# Side chains at a nanobody interface

The target is a putative bacilliredoxin of the YphP/YqiW family, from Chitinophaga.

Target sequence: MPYSPLLIKPFRDELMDVGVKELLTPEEVDKIMAQDGTTLVVINSVCGCAAGMARPAIRMVMENAGVKKPDRVVSVFAGQDLEATARFRNYIADIPPSSPSIAMFKDRELIYFLPKHRIEGRDAHALAEELTGVFEEFLAV

Starting nanobody, numbered sequentially along its chain: QLQLVESGGGLVQAGGSMRLSCAASRNVHYLITGWHRQAPGKQRELVAKIEGRRTDYADSVKGRFTISRDNTKNTVYLQMNSLKVEDTAVYYCAARLFGGETPYWGQGTQVTVSS

Here is the predicted structure of the unmutated complex.
Amino acid sequence: MPYSPLLIKPFRDELMDVGVKELLTPEEVDKIMAQDGTTLVVINSVCGCAAGMARPAIRMVMENAGVKKPDRVVSVFAGQDLEATARFRNYIADIPPSSPSIAMFKDRELIYFLPKHRIEGRDAHALAEELTGVFEEFLAV
Amino acid sequence: QLQLVESGGGLVQAGGSMRLSCAASRNVHYLITGWHRQAPGKQRELVAKIEGRRTDYADSVKGRFTISRDNTKNTVYLQMNSLKVEDTAVYYCAARLFGGETPYWGQGTQVTVSS
Repeated sequence: MPYSPLLIKPFRDELMDVGVKELLTPEEVDKIMAQDGTTLVVINSVCGCAAGMARPAIRMVMENAGVKKPDRVVSVFAGQDLEATARFRNYIADIPPSSPSIAMFKDRELIYFLPKHRIEGRDAHALAEELTGVFEEFLAV
Repeated sequence: QLQLVESGGGLVQAGGSMRLSCAASRNVHYLITGWHRQAPGKQRELVAKIEGRRTDYADSVKGRFTISRDNTKNTVYLQMNSLKVEDTAVYYCAARLFGGETPYWGQGTQVTVSS
């Protein structure tokens, strides 16, 4: 059940403030998912591991000018933007839902997926290092 | 959905060589791919894997087995040299996405090493 917009605004702002584009509708999801090149999709959540681990890790990589970044970094908000989240999950239908989570696409093909259980309990710096390594491995090709 | 098809198994004399192939329905470049094996009465064990630019091998096969891939054919290979009777097993191709832990499996191919 969605929370009040005012209560979750800080969770949205945390990502938008570092250049992540929110996808609020199925149409916005479809538009992004039709693009070639590289797209990182953050499945945002109100849960504590999103607050303590996932969003801080995204901030660290987005604020690091020395890290090459995907062509697009976008988000859907699980539990809040229900239709957009459901539409995105149709693009990864063979993966069980989890939130928060992080997916990366290259030329519309899913190439990386980090589920909730690999986010929770981890240091945000460790997640940022993993994402940086993924970017170095896959963006240079 | 990712599909994996193994080939190349069969009967070989000890000391011989054999190459297994695993054809994938998706680009293997973006996958962590590997070979596992299961001998009768034993648990399935990792034999070799490719993760990005890294390769890893079970201690029991180091120096004898080589994993490789051909991205243009979406195929992963296991070259097995100096085969021993102990290498007799069903060999399974496995693949998964980076980050994820749930592998996709092939149906397996029997390798039998005779003395």

All structures and binding effects here are computed rather than measured, so they may be mistaken.

## 1. Position 97

What happens if we change leucine 97 to phenylalanine in the binder's CDR3 loop?

Prediction: The mutation is expected to hurt, so the starting design remains the incumbent, our best so far. Leu97 rests against Leu110 and Ile111 on a target strand. Phenylalanine is also hydrophobic, but this design has no reliable modelled placement, leaving no new contacts to explain the loss.

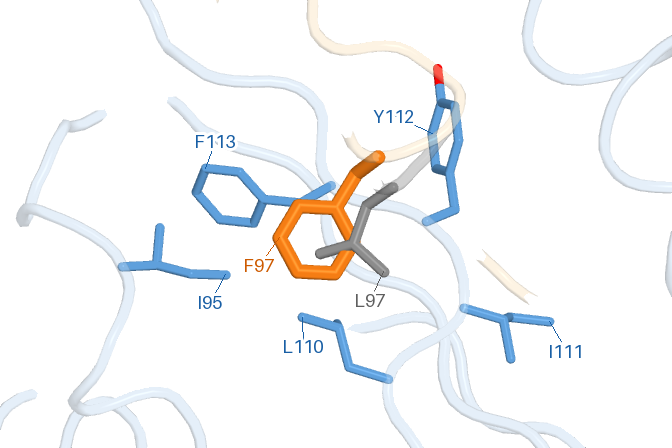
Leucine 97 to phenylalanine near target Leu110 and Ile111, with the old side chain gray, the new one orange and target residues blue. Dashes in these pictures mark polar contacts in a single prediction; the text goes by what most predictions agree on, which may be fewer bonds.

## 2. Positions 98, 99 and 104

What about changing phenylalanine 98 to leucine, glycine 99 to methionine and tyrosine 104 to valine, all in CDR3?

Prediction: Together they are expected to hurt. In the incumbent, Phe98 lies against target Tyr112 and Phe138, the Gly99 backbone hydrogen-bonds to target Arg118, and Tyr104 hydrogen-bonds to target Asp94. The new design's pose is uncertain, and either lost ring or the added bulk at 99 could be responsible.

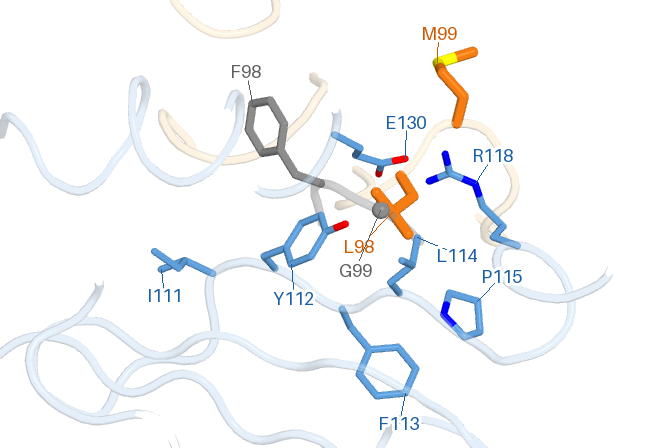
Phenylalanine 98 to leucine and glycine 99 to methionine, laid onto the incumbent's pose near target Tyr112, Phe113 and Arg118.

## 3. Position 98

Does a single hydroxyl matter, as in phenylalanine 98 to tyrosine?

Prediction: Little change is expected, and the incumbent stays. Tyr98 keeps the backbone-to-backbone hydrogen bond with target Phe113 and the packing on target Phe138, though it loses contact with target Tyr112. Either ring appears to suit this aromatic patch.

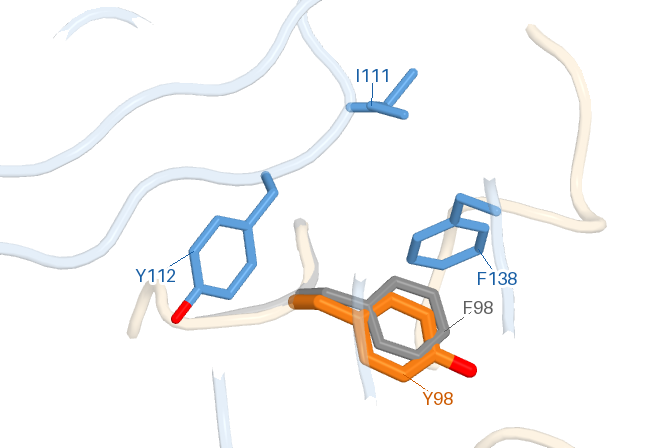
Phenylalanine 98 to tyrosine beside target Ile111, Tyr112 and Phe138.

## 4. Position 30

In CDR1, how does tyrosine 30 to tryptophan fare?

Prediction: It is expected to hurt and is set aside. Tyr30 nestles against target Lys106, Ile111 and Phe138, whereas the tryptophan design cannot be placed with confidence. The larger double ring may fit poorly between the target's strand and helix.

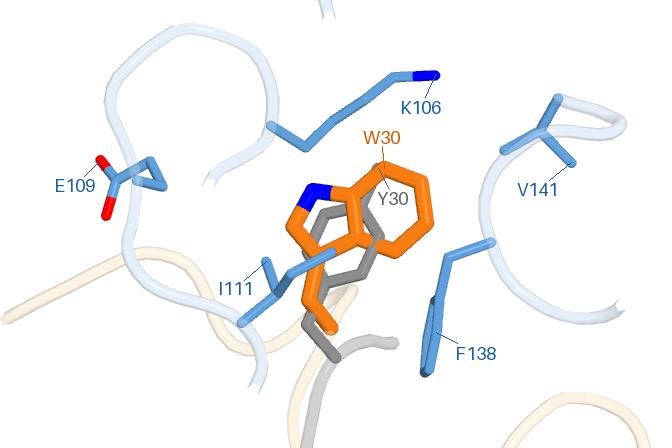
Tyrosine 30 to tryptophan near target Lys106, Ile111 and Phe138.

## 5. Positions 97, 98 and 100

What if we combine leucine 97 to phenylalanine, phenylalanine 98 to tyrosine and glycine 100 to methionine in CDR3?

Prediction: This combination is expected to help greatly, and all three mutations enter the new incumbent. Met100 keeps glycine's backbone hydrogen bond with target Phe113 and adds packing against target Ile95, Phe113 and Pro115. Phe97 holds target Leu110 while trading Ile111 for Ile95, and Tyr98 preserves the contacts of Phe98. Elsewhere, binder Tyr30 shifts from target Phe138 to Glu109, and binder Arg53 loses its salt bridge to target Glu137.

Since neither of the first two mutations improves the design alone, the hydrophobic surface covered by Met100 is a tempting explanation. The three may also depend on one another, so none gets sole credit.

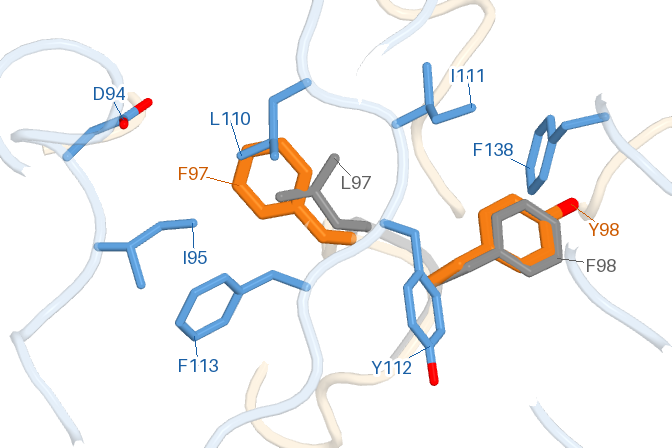
Phenylalanine 98 to tyrosine and leucine 97 to phenylalanine among target Ile95, Leu110, Tyr112 and Phe138.

## 6. Positions 30, 52 and 97

What follows from one mutation in each CDR: tyrosine 30 to histidine, glycine 52 to leucine and phenylalanine 97 to serine?

Prediction: They are expected to hurt badly. In the incumbent, Tyr30 meets target Glu109 and Ile111, Gly52 grazes target Glu137, and Phe97 covers target Ile95 and Leu110. No dependable pose emerges for the new design. Smaller, more polar residues at 30 and 97 plausibly sacrifice packing, although Leu52 may contribute too.

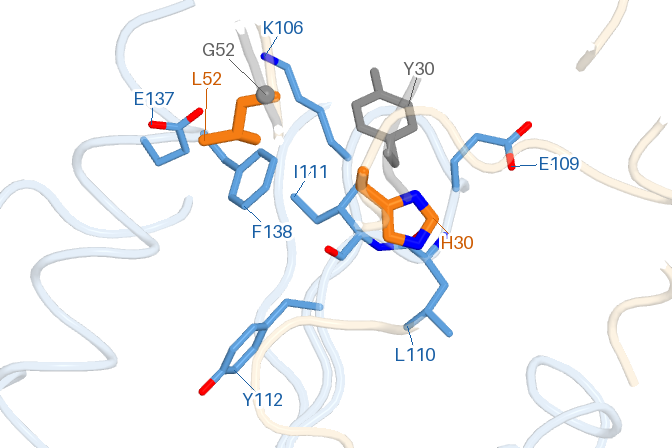
Tyrosine 30 to histidine and glycine 52 to leucine, overlaid on the incumbent's pose near target Glu109, Ile111 and Glu137.

## 7. Position 99

Back in CDR3, what does glycine 99 to tyrosine do?

Prediction: This mutation is expected to hurt severely. Gly99 hydrogen-bonds to target Arg118 through its backbone, and with tyrosine there the binder finds no convincing placement. Glycine fits tight spaces and allows unusual backbone angles, and the loop may need either property.

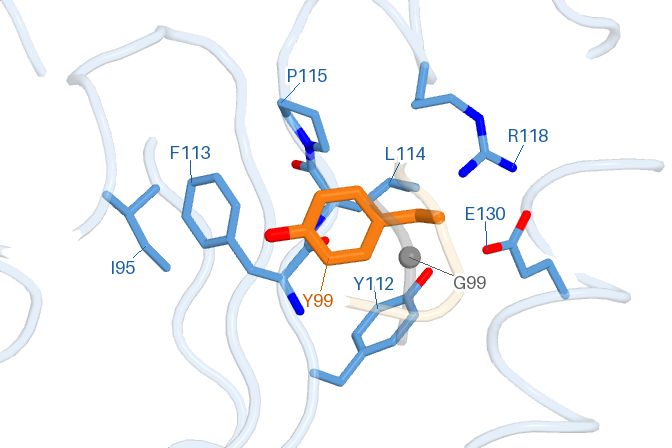
Glycine 99 to tyrosine, laid onto the incumbent's pose near target Leu114, Pro115 and Arg118.

## 8. Position 97

How does CDR3 respond to phenylalanine 97 to tyrosine?

Prediction: The effect is expected to be neutral, so Phe97 stays. Tyr97 retains target Leu110 but lets go of Ile95. Binder Gln1 gains contact with target Asp94, while binder Arg26 leaves target Leu110. The hydroxyl finds no hydrogen-bond partner on the target, and these small exchanges seem to balance.

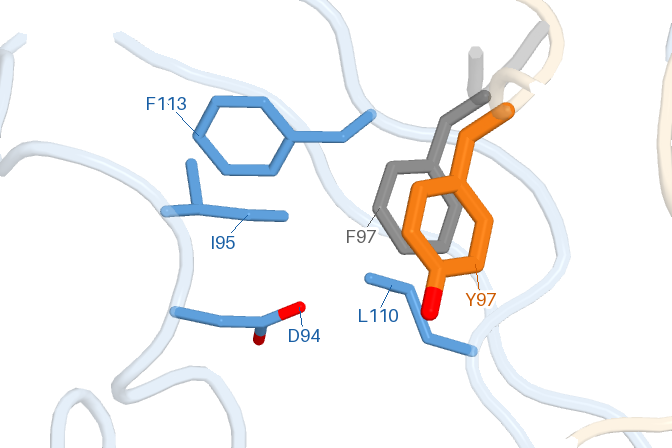
Phenylalanine 97 to tyrosine beside target Asp94, Ile95 and Leu110.

## 9. Positions 26, 52 and 104

Suppose we change arginine 26 to glutamate in CDR1, glycine 52 to glutamate in CDR2 and tyrosine 104 to phenylalanine in CDR3. What then?

Prediction: The set is expected to hurt greatly. In the incumbent, Arg26 forms a salt bridge with target Asp94 and a hydrogen bond to the target Tyr91 backbone, while Tyr104 bonds to the backbone of Asp94.

The new design sits differently, near the target's N terminus. Glu26 meets target Tyr3, Ser4 and Leu7, Phe104 also touches Leu7, and Glu52 has no stable partner. Added negative charge may disfavor the original site, with its several acidic residues, but the missing hydroxyl could matter as well.

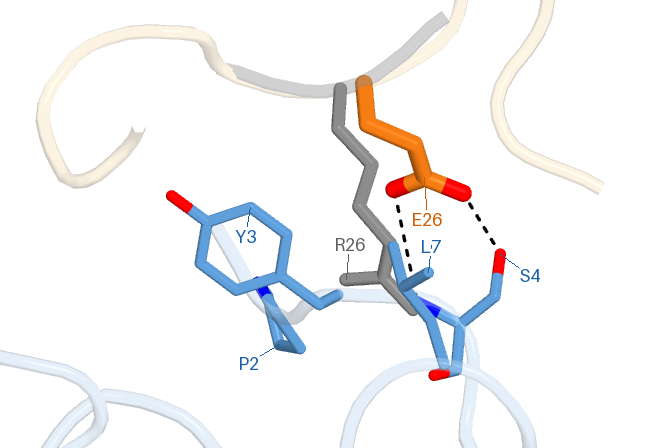
Arginine 26 to glutamate, with the old binder laid onto the new pose near target Tyr3, Ser4 and Leu7.

## 10. Positions 97, 98 and 101

What do we get from phenylalanine 97 to isoleucine, tyrosine 98 to arginine and glutamate 101 to aspartate in CDR3?

Prediction: They are expected neither to help nor to hurt, and the incumbent holds. Ile97 keeps target Leu110 and exchanges Ile95 for Tyr112 and Phe113. Arg98 preserves tyrosine's contacts and adds a salt bridge to target Glu137. Asp101 keeps a salt bridge to target Arg118 and gains a hydrogen bond to target His117. Meanwhile, binder Arg26 moves its salt bridge from target Asp94 to Glu109. New polar contacts need not bring a net gain, partly because charged groups must shed water to make them.

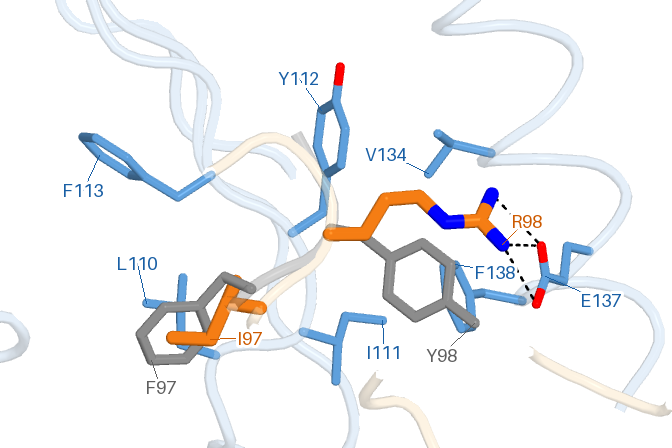
Tyrosine 98 to arginine and phenylalanine 97 to isoleucine among target Leu110, Tyr112, Glu137 and Phe138.

## 11. Position 99

What about glycine 99 to tryptophan in the same loop?

Prediction: It is expected to hurt a great deal. The incumbent's backbone bond from Gly99 to target Arg118 gives way to an uncertain pose. Tyrosine behaves the same way, strengthening the inference that this position cannot take bulk.

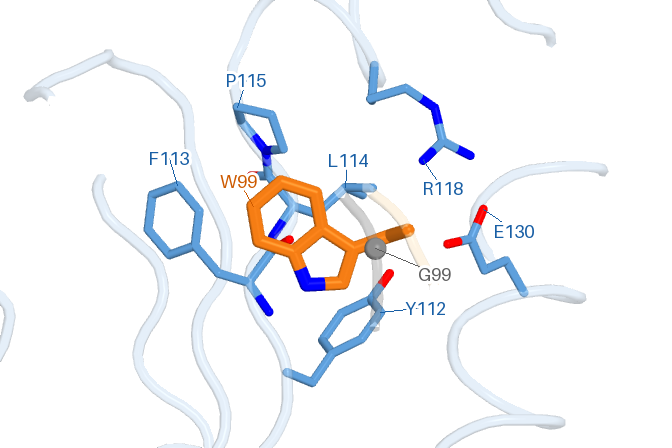
Glycine 99 to tryptophan, overlaid on the incumbent's pose near target Tyr112, Leu114 and Arg118.

## 12. Position 100

One residue along, what comes of methionine 100 to tyrosine?

Prediction: The mutation is expected to help, and this design becomes the incumbent. Like methionine, Tyr100 lies against target Ile95, Phe113 and Pro115 and keeps the backbone bond with Phe113. A flat, rigid ring may cover that patch better than a flexible chain.

Other contacts adjust too. Binder Tyr30 returns from target Glu109 to Phe138, and target Asp94 gains contacts with binder Gln1 and Tyr104 while losing its salt bridge to binder Arg26.

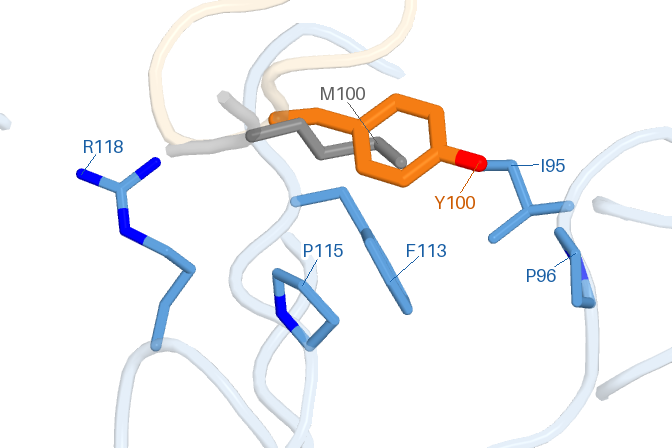
Methionine 100 to tyrosine beside target Ile95, Phe113 and Pro115.

## 13. Positions 26, 97 and 104

How does the binder take arginine 26 to glycine in CDR1, with phenylalanine 97 to glutamate and tyrosine 104 to valine in CDR3?

Prediction: These mutations are expected to hurt substantially. Arg26 now only brushes target Glu109 and Leu110, but Phe97 covers target Leu110 and Ile111, and Tyr104 packs against and hydrogen-bonds to target Asp94. The new design lacks a trustworthy pose. Putting a charge on a hydrophobic patch and removing the tyrosine are both plausible causes.

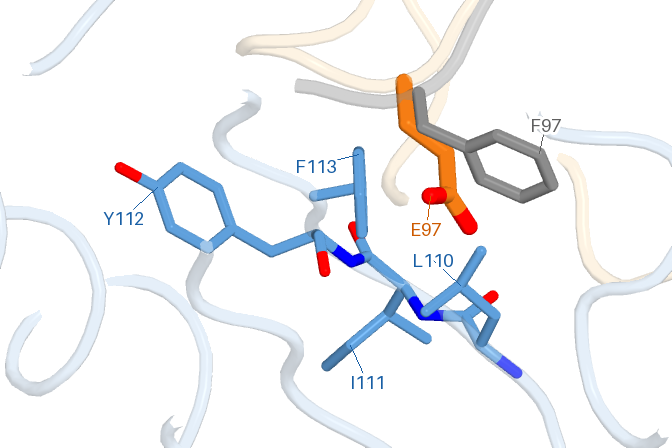
Phenylalanine 97 to glutamate, laid onto the incumbent's pose near target Leu110 and Ile111.

## 14. Position 101

Does shortening a CDR3 side chain by one carbon matter, as in glutamate 101 to aspartate?

Prediction: It is expected to help, and Asp101 joins the incumbent. Glu101 leans on target Arg118, whereas Asp101 packs against neighboring target His117 and hydrogen-bonds to it. The shorter chain seems to position the same charge more favorably. In design 10, the accompanying mutations or the different background may have hidden this benefit.

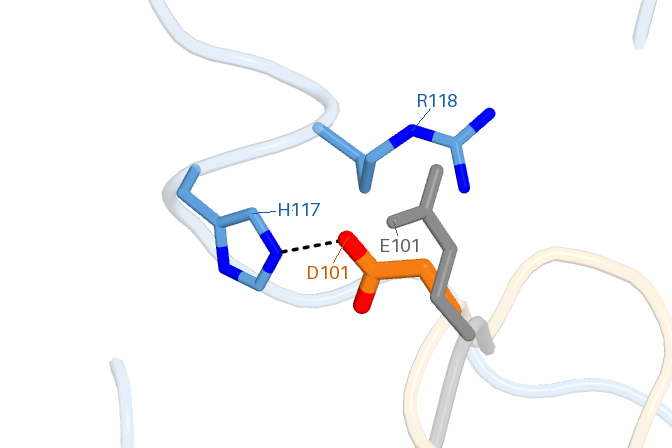
Glutamate 101 to aspartate beside target His117 and Arg118.

## 15. Position 33

What is the effect of threonine 33 to valine in CDR1?

Prediction: No appreciable difference is expected, and Thr33 is retained. The two side chains are similar in size and branching, and neither makes lasting contact with the target.

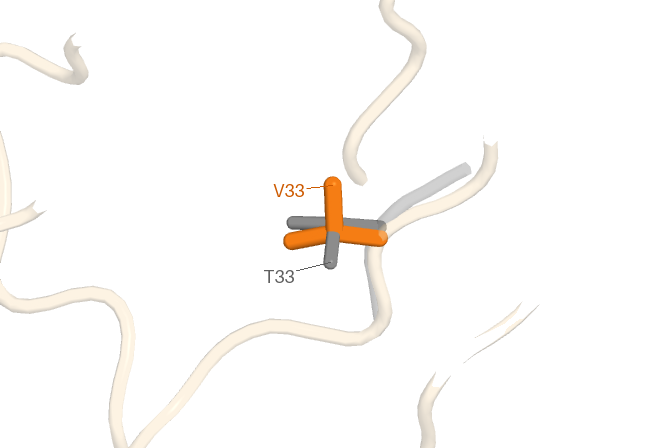
Threonine 33 to valine, with no target residue close enough to be drawn.

## 16. Positions 30, 99 and 101

What if tyrosine 30 to phenylalanine in CDR1 accompanies glycine 99 to tryptophan and aspartate 101 to tyrosine in CDR3?

Prediction: The trio is expected to hurt sharply. The incumbent uses Tyr30 against target Lys106, Ile111 and Phe138, Gly99 against target Arg118, and Asp101 against target His117. The new design has no well-defined placement. Trp99 is a likely contributor, given its effect alone, so we learn little about the other two.

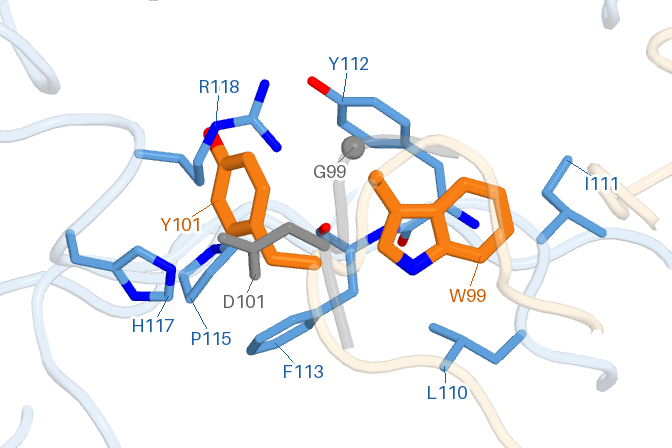
Glycine 99 to tryptophan and aspartate 101 to tyrosine, overlaid on the incumbent's pose near target Phe113, His117 and Arg118.

## 17. Position 53

What happens when arginine 53 to glutamine removes a charge from CDR2?

Prediction: Binding is expected to stay about the same, and the incumbent keeps Arg53. That arginine only skims target Glu137, and Gln53 makes no consistent contact, so there appears to be little to lose.

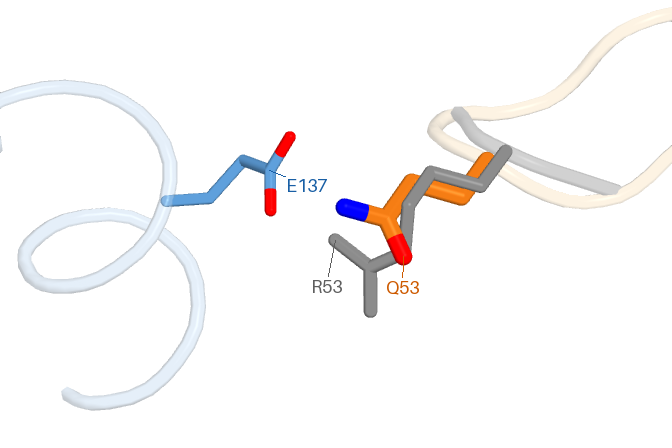
Arginine 53 to glutamine near target Glu137.

## What does this target want?

The best design overall is design 14, predicted to bind far better than the start. It carries leucine 97 to phenylalanine, phenylalanine 98 to tyrosine, glycine 100 to tyrosine and glutamate 101 to aspartate, and its interface is modelled with confidence.

Final sequence: QLQLVESGGGLVQAGGSMRLSCAASRNVHYLITGWHRQAPGKQRELVAKIEGRRTDYADSVKGRFTISRDNTKNTVYLQMNSLKVEDTAVYYCAARFYGYDTPYWGQGTQVTVSS

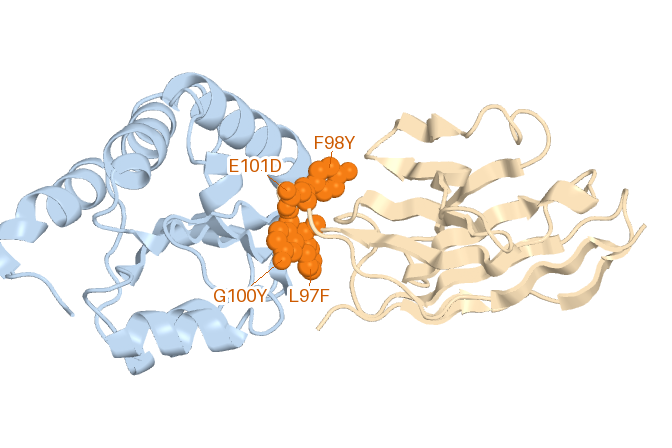
The whole final complex, with the target pale blue, the binder pale orange and the side chains that differ from the start as orange spheres.

The predictions favor a CDR3 that hydrogen-bonds to the target strand at Phe113 through the backbones of binder residues 98 and 100, while its side chains cover the surrounding hydrophobic surface. Tyrosine is preferred to methionine at 100, against target Ile95, Phe113 and Pro115. Glycine is favored at 99, and at 101 a short aspartate that reaches target His117.

Binder positions 97 and 98 look more permissive. Position 97 suits a hydrophobic or aromatic residue against target Leu110, though the choice depends on its neighbors. Position 98 accepts phenylalanine or tyrosine against target Phe138, and even arginine in one combination. On the flanks, the favored designs keep Tyr30 against target Ile111 and Tyr104 against target Asp94, while the mutations tried at 33 and 53 make little difference.

The predictions argue most directly against a bulky ring at binder position 99 and against tryptophan at 30. More tentatively, because the evidence comes from combined mutations, they discourage serine or glutamate at 97, replacing Tyr104, and adding negative charge at 26 and 52.